Designing a minibinder for coproporphyrinogen III oxidase

The target is coproporphyrinogen III oxidase from Bacillota, possibly just one domain of it.

Target sequence: MALKHEFSIVDKSYRGYEIFENMETILISDDIILYIKDSLEWINTIWNGNSINKGINYYGYSIIENKQIFKLIKIIEAWKCLFSLATEDFYLTGCFCIHDESYEKLFLKKNKLLIELESLIFLCKKAIKKDKNILHRGI

Starting binder: SREQKEEVMEILSSGDDSYTLKELLELVMESGQANTVLRFLFVLEERAKSEELKKEIASYMEALRKNPKKITEEELEKILEELVEKVEQ

Modelled complex:
């Protein structure tokens, strides 16, 4: 099963980890999140319900507070713009393989990647409109 | 392989208690992927009983994240075996 990050709209008071059926939730491939994650460190989030840290909690969960969502949208819009310049099929550098002492070469379809980024932008805009936060669950 | 990475990551993230830490280590080393090692170190950090041990584990995570080429597979396996023993004490 492909590795996915989950993003859900949650109330501002929510500090939990669970995603319930009534939460608006989208999935973003880890291939994408891994590639852009350094830029995600430019926002602060609440890790594991209690501590403020840079970026998302890659292996745990994080709350992206409403005021940080504005910057997140700008970061993702910039990536969408950059990736729109790619060929229809292209490769990204993935995770290090210890056995081969080399980095995984990730095959991606431009349109699929852009659709995933747009779904995250849409969710973020909806959270702002509803005056809510986003729960991120990592891998 | 990519499929092995995905399977091991699912096991590590699920909280499935049917695996011992030593069994998880074997799966992680078979996958051969830096990301599964980092995920396993995250599990060890969560289970560590002392702040000193948590800091030691975090330092290995940072080192591996920044420069995975500096450690051989054999050195890594030895380090992880020692950490598992410390976590289980």
């Amino acid at each position: 099963m492909a590795l996915k990050h989950e993003f859900s709209i949650v109330d501002k008071s929510y500090r939990g980890y669970e995603i319930f059926e009534n939460m608006e939730t989208i999935l973003i491939s880890d291939d994408i999140i891994l590639y852009i994650k350094d830029s995600l460190e430019w926002i602060n989030t609440i890790w594991n319900g209690n501590s403020i840290n840079k970026g998302i909690n890659y292996y745990g969960y994080s709350i992206i507070e409403n005021k940080q969502i504005f910057k997140l949208i700008k970061i993702i819009e910039a990536w969408k713009c950059l990736f729109s310049l790619a060929t229809e099929d292209f490769y990204l550098t993935g995770c290090f393989c210890i056995h081969d002492e080399s980095y995984e070469k990730l095959f991606l379809k431009k349109n699929k990647l852009l659709i995933e980024l747009e779904s995250l932008i849409f969710l973020c805009k909806k959270a702002i409109k509803k005056d809510k936060n986003i729960l991120h669950r990592g891998i | 392989s990519r499929e092995q990475k995905e399977e091991v990551m699912e096991i590590l993230s699920s909280g499935d208690d049917s695996y011992t830490l030593k069994e998880l280590l074997e799966l992680v080393m078979e996958s051969g992927q830096a990301n599964t090692v980092l995920r396993f170190l995250f599990v060890l950090e969560e289970r560590a009983k002392s702040e000193e041990l948590k800091k030691e584990i975090a330092s290995y995570m940072e080192a591996l994240r920044k420069n995975p080429k500096k450690i051989t597979e054999e050195e890594l396996e030895k380090i992880l075996e020692e950490l598992v023993e410390k976590v289980e004490q």

All structures and binding effects here are computed, and only experiments could confirm them.

Trial 1. Q: Would the N35->R variant be expected to outcompete the starting design for the target? A: No, plausibly it would lose. In the binder's third helix, N35 hydrogen-bonds to target Y59 and rests against Y59 and C95. Arginine gains a salt bridge to target D30, keeps the C95 contact and bonds to Y59 through its backbone, but binder K5 loses its salt bridge to target E104. The long side chain may fit poorly here.

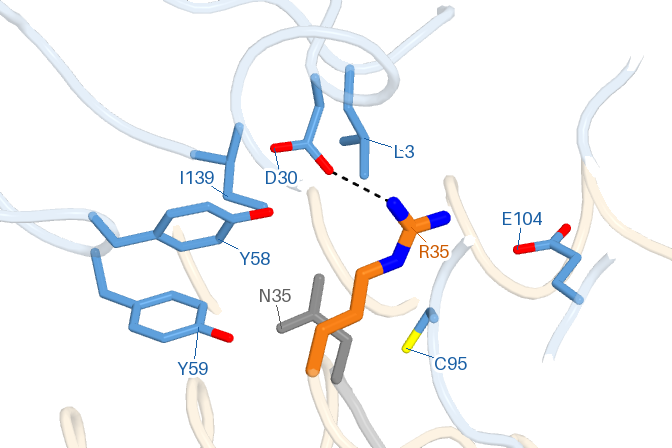
N35->R near target D30, Y59 and C95, with the old side chain gray, the new one orange and target residues blue. Only one of the repeated predictions is pictured each time, with dashes for its possible hydrogen bonds; the text goes by what most predictions agree on, which may be fewer bonds.

Trial 2. Q: Is K69->R predicted to weaken or strengthen association with the target? A: It strengthens it in the model. Binder K69, in a loop, lies against target F96. Arginine keeps that contact and adds a hydrogen bond to the backbone of target E101, which may help. This variant becomes the running best.

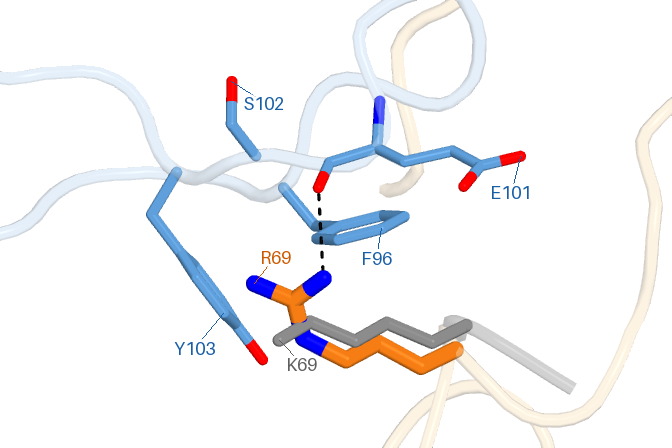
K69->R beside target F96 and E101.

Trial 3. Q: What is the computed impact of F42->E on binding strength? A: Predicted strength falls sharply. Binder F42, in the third helix, sits against target Y59. Glutamate still touches Y59, but a charged group is probably a poor substitute for an aromatic ring there. Binder R39 also loses its hydrogen bond to the backbone of target I139, although binder S13 gains one.

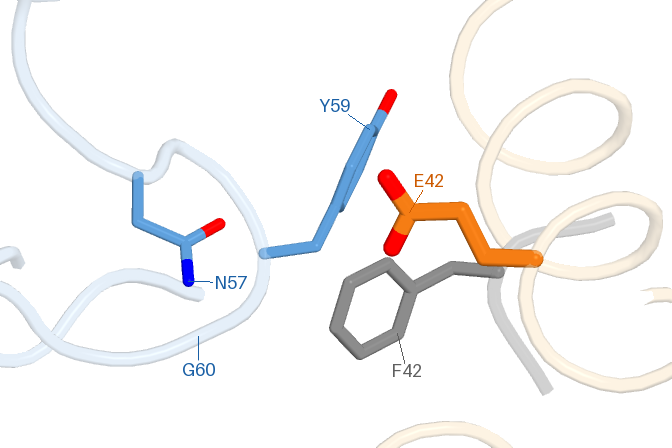
F42->E beside target Y59.

Trial 4. Q: Suppose someone swaps in L38->Q/P68->M. Would that be a predicted upgrade for binding? A: No, a downgrade. Binder position 38, in the third helix, still meets target Y59, now with a polar side chain. In the binder loop, methionine keeps proline's contact with target F96 and also reaches I98, while neighboring R69 loses its bond to target E101. Added polarity or a looser loop could be responsible, and this trial cannot separate them.

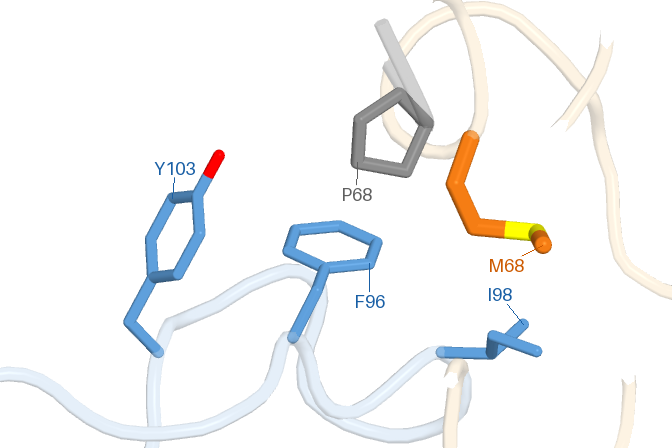
The P68->M replacement near target F96, I98 and Y103.

Trial 5. Q: How does R39->G affect the modelled affinity? A: Modelled affinity drops steeply. From the third helix, binder R39 lies against target Y59 and I139 and hydrogen-bonds to the I139 backbone. Glycine only grazes Y59, and the salt bridge from binder K5 to target E104 also goes. The lost side chain is the likely cause, and glycine may destabilize the helix too.

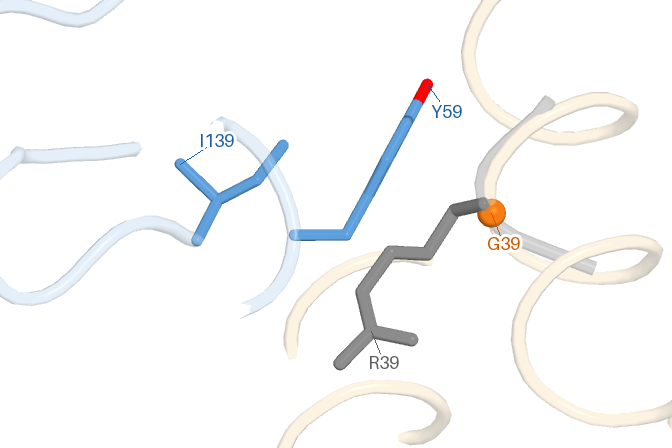
R39->G near target Y59 and I139.

Trial 6. Q: Is the L38->Y variant predicted to be better, worse or a tie? A: Much worse. Binder L38 nestles against target Y59, but with tyrosine the complex cannot be modelled reliably, so its contacts are unknown. The larger ring may not fit.

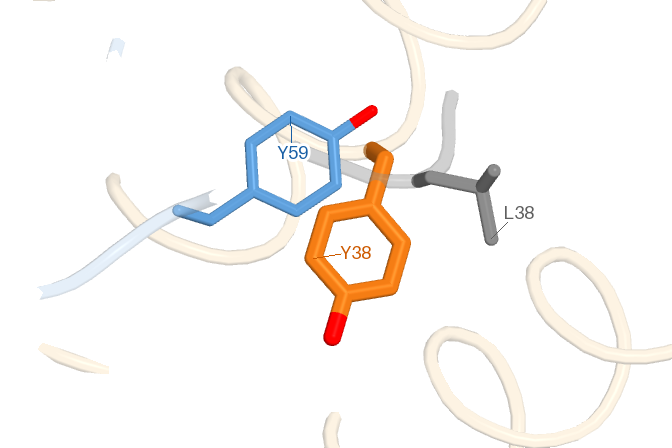
L38->Y with target Y59.

Trial 7. Q: Would the S13->K/A34->T variant be expected to outcompete the running best? A: Yes, plausibly it would. In the first helix, binder S13 hardly reaches target I139, whereas lysine lies along it and hydrogen-bonds to the backbone of target G138. In the third helix, threonine keeps alanine's backbone bond to target F96 and its packing against F96 and I98, and adds a second bond to the F96 backbone. Binder N35 also gains a bond to target D30. Either replacement could account for the gain, and both enter the running best.

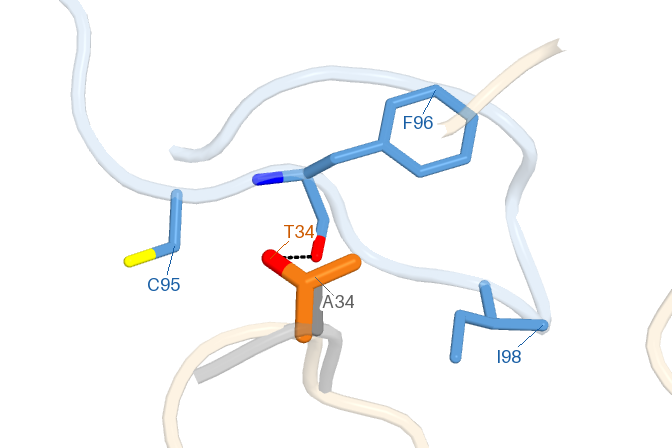
The A34->T replacement beside target C95, F96 and I98.

Trial 8. Q: Does Q33->N weaken or strengthen the modelled association? A: It is predicted to strengthen it. Binder Q33, in the loop before the third helix, only brushes target residues 95 to 98 and E104. The shorter asparagine hydrogen-bonds to E104, apparently placing its amide better, although binder R2 gives up its salt bridge to that residue. N33 joins the running best.

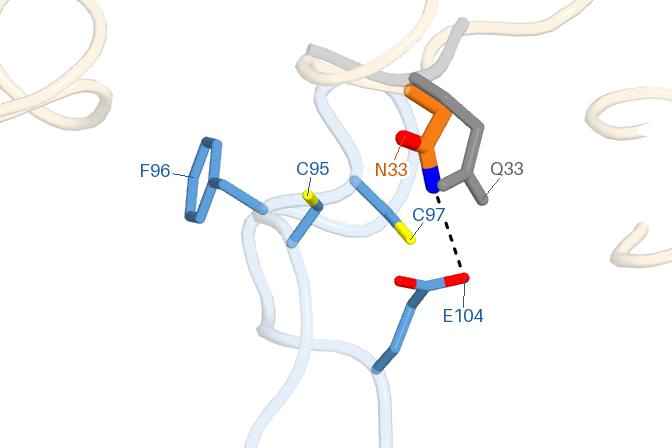
Q33->N near target C95, F96, C97 and E104.

Trial 9. Q: What impact is R2->Y/N35->R expected to have on binding strength? A: A large predicted decrease. In the binder's first helix, tyrosine forfeits R2's salt bridge to target D31 and scarcely touches target L3. Binder R35 forms salt bridges with target D30, D31 and E104, but lacks asparagine's hydrogen bond to Y59. The new charge pairs do not rescue the variant, and this trial alone cannot divide the blame.

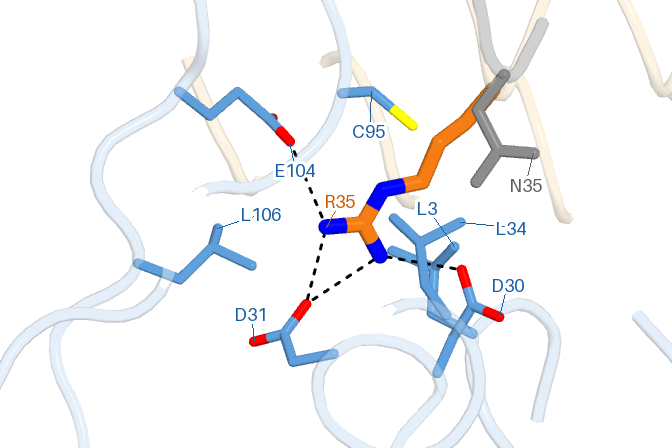
The N35->R replacement near target D30, D31, C95 and E104.

Trial 10. Q: If L38->D is swapped in, is binding predicted to get an upgrade? A: No, a downgrade. Aspartate still touches target Y59 and adds a hydrogen bond to it. However, binder N35 loses its bonds to target D30 and Y59, and binder R39 stops packing against target I139. A charge in place of leucine seems to unsettle the neighboring contacts.

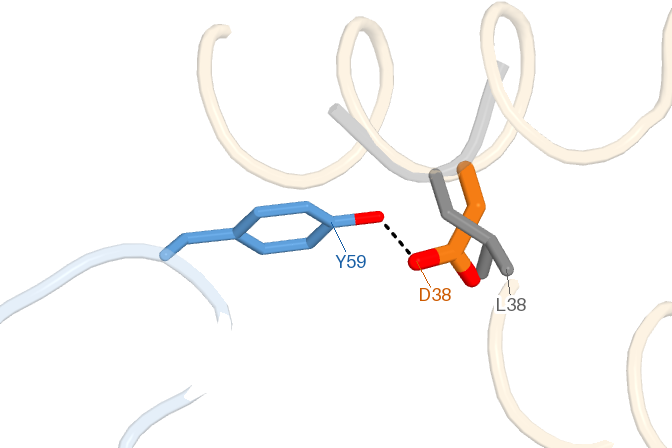
L38->D beside target Y59.

Trial 11. Q: What effect does L25->A/N35->R have on computed affinity? A: Predicted affinity decreases greatly. Binder position 25, in the second helix, has no lasting target contact as either residue, though alanine could weaken the binder's own packing. Binder R35 pairs with target D30 and E104 and touches C95 and I139, without asparagine's bond to Y59. Trial 1 makes arginine a suspect, but it is not isolated here.

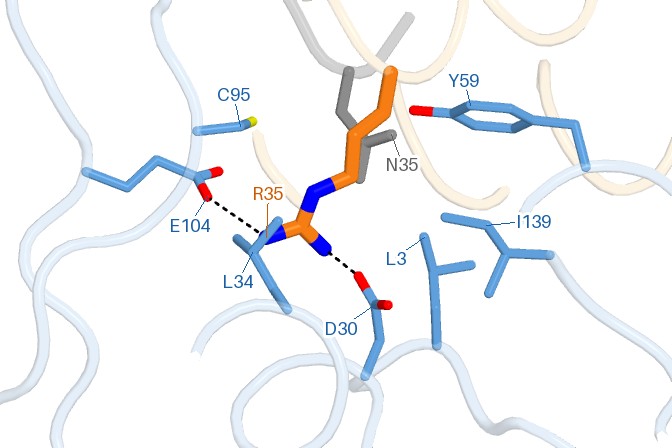
The N35->R replacement near target D30, C95, E104 and I139.

Trial 12. Q: On the present running best, is N35->R alone predicted to be better, worse or a tie? A: Far worse. Arginine exchanges asparagine's hydrogen bonds to target D30 and Y59 for salt bridges to D30 and E104, and presses against L3, C95 and I139. Binder R69 loses its bond to target E101, as it does in trials 9 and 11. This replacement alone could explain both of those losses, perhaps because its bulk and charge shift how the binder sits.

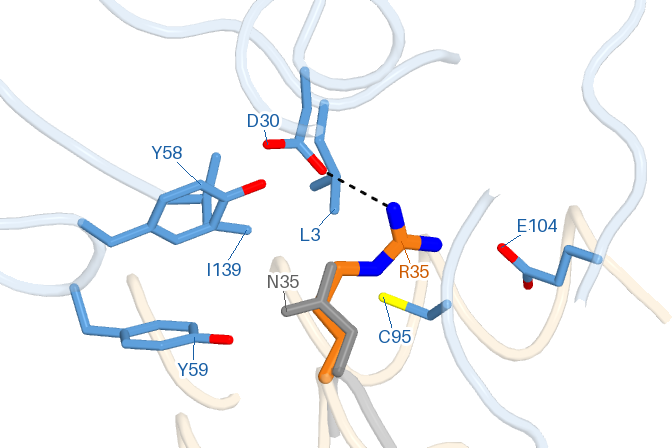
N35->R among target L3, D30, C95, E104 and I139.

Trial 13. Q: Would the R39->L variant be expected to outcompete the running best? A: No, plausibly it would lose by a wide margin. Leucine keeps contact with target Y59 but neither touches nor bonds to I139. Binder K13, N35 and L38 also lose their links to target G138, D30 and Y59, respectively. Together with the glycine result, this suggests that the position needs arginine's reach and hydrogen-bonding tip.

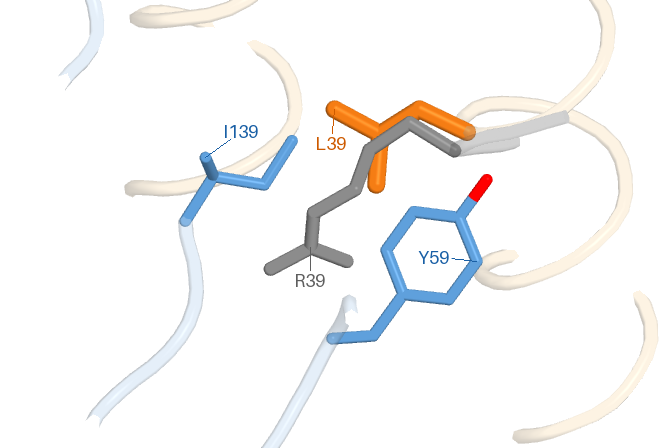
R39->L near target Y59 and I139.

Trial 14. Q: Is G32->Q/L38->D computed to weaken or strengthen the association? A: It weakens it greatly in the model. In the binder loop, glutamine keeps glycine's backbone bond to target I98 and adds packing and a hydrogen bond at H99, but binder M29 and E30 lose their backbone bonds to H99. Binder D38 bonds to target Y59 without packing against it. The loss exceeds that of L38->D alone, suggesting that a side chain at 32 distorts the loop.

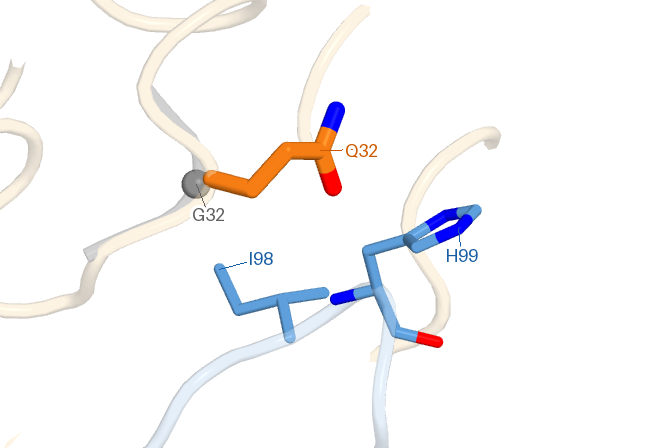
The G32->Q replacement beside target I98 and H99.

Trial 15. Q: What is the predicted impact of R69->K on binding strength? A: It is essentially unaffected in the model. Lysine gives up the bond to the backbone of target E101, keeps the F96 contact and also touches Y103. Arginine's advantage in trial 2 therefore seems to depend on the surrounding design. The running best keeps R69.

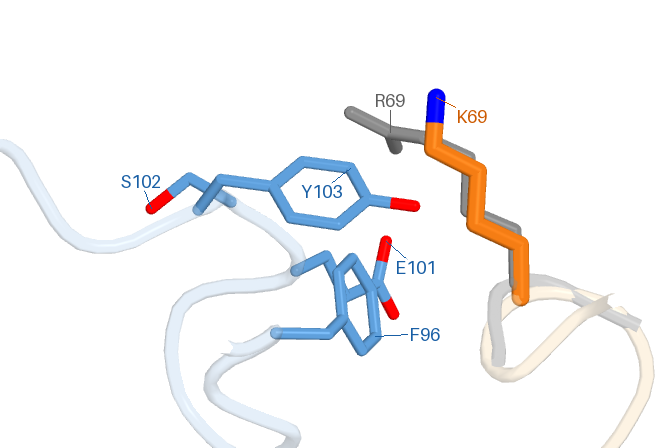
R69->K near target F96, E101 and Y103.

Trial 16. Q: Would swapping in N35->Q/E73->S be an expected upgrade for binding? A: No, more of a wash. Binder Q35 keeps the bond to target D30 and the C95 contact, loses the Y59 bond and touches I139. In the binder's fifth helix, serine largely gives up E73's packing against target I98 and its bond to H99. Unless the effects cancel, neither lost bond is essential, so arginine's trouble at 35 probably goes beyond losing Y59. Neither replacement is kept.

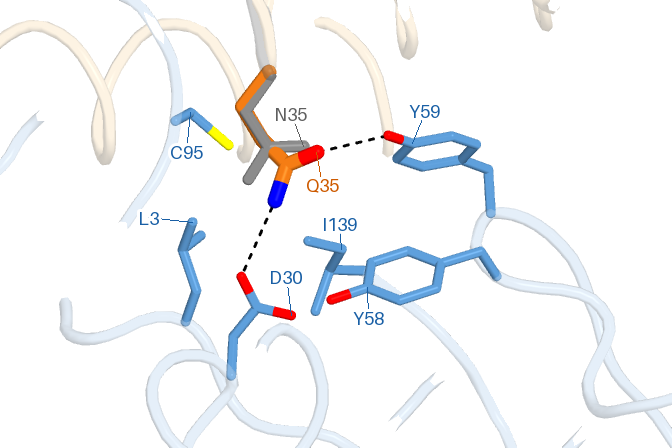
The N35->Q replacement near target D30, Y59, C95 and I139.

Trial 17. Q: How does D17->P affect predicted affinity? A: It has no discernible effect in the model. This binder loop position makes no persistent target contact before or after, and it appears to tolerate proline's rigid backbone. D17 stays.

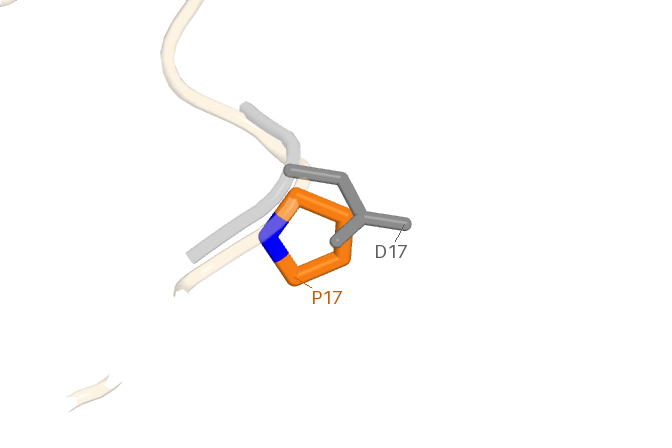
D17->P, with no target residue close enough to draw.

Trial 18. Q: Is the E10->Q variant predicted to be better, worse or a tie? A: A tie. Binder E10, in the first helix, touches target M1, whereas glutamine only skims target L3. Neither the charge nor this contact with the target's N-terminus seems to matter much, and E10 stays.

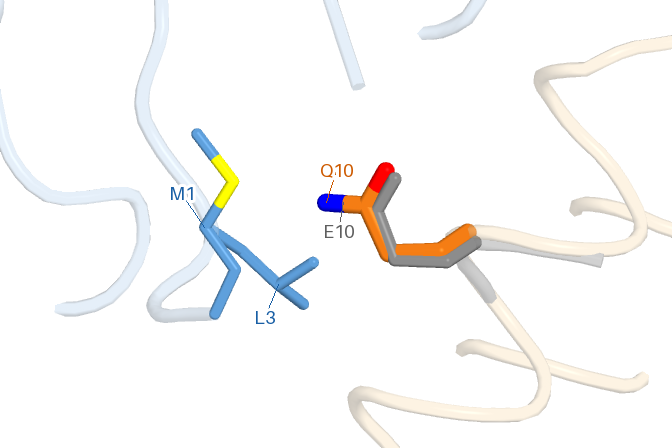
E10->Q near target M1 and L3.

The overall best is the design from trial 8, carrying S13->K/Q33->N/A34->T/K69->R. It is predicted to bind far better than the starting design, and its interface is modelled with confidence.

Final binder: SREQKEEVMEILKSGDDSYTLKELLELVMESGNTNTVLRFLFVLEERAKSEELKKEIASYMEALRKNPRKITEEELEKILEELVEKVEQ

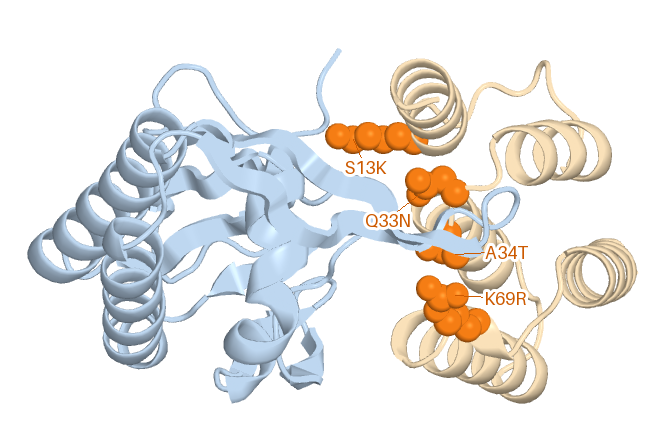
The whole final complex, with the target pale blue, the binder pale orange and the side chains that differ from the start as orange spheres.

The predictions favor a binder that covers target Y59 from its third helix, with leucine at 38, an aromatic ring at 42 and an arginine at 39 that also reaches target I139. Along target residues 95 to 99, they favor backbone hydrogen bonds from a glycine at binder 32 and a small residue at 34, with an asparagine at 33 bonding to target E104. Binder T34 and K13, which bond to the backbones of target F96 and G138, are favored as a pair. Position 35 suits a neutral amide facing target D30, and position 69 takes arginine or lysine against target F96. Binder positions 10 and 17, and perhaps 73, look more forgiving.

The predictions disfavor arginine at 35 despite its salt bridges, acidic residues at 38 or 42, tyrosine at 38, glycine or leucine at 39, and probably glutamine at 32. A new polar contact appears most useful when it leaves the packing around target Y59 and the existing backbone bonds intact.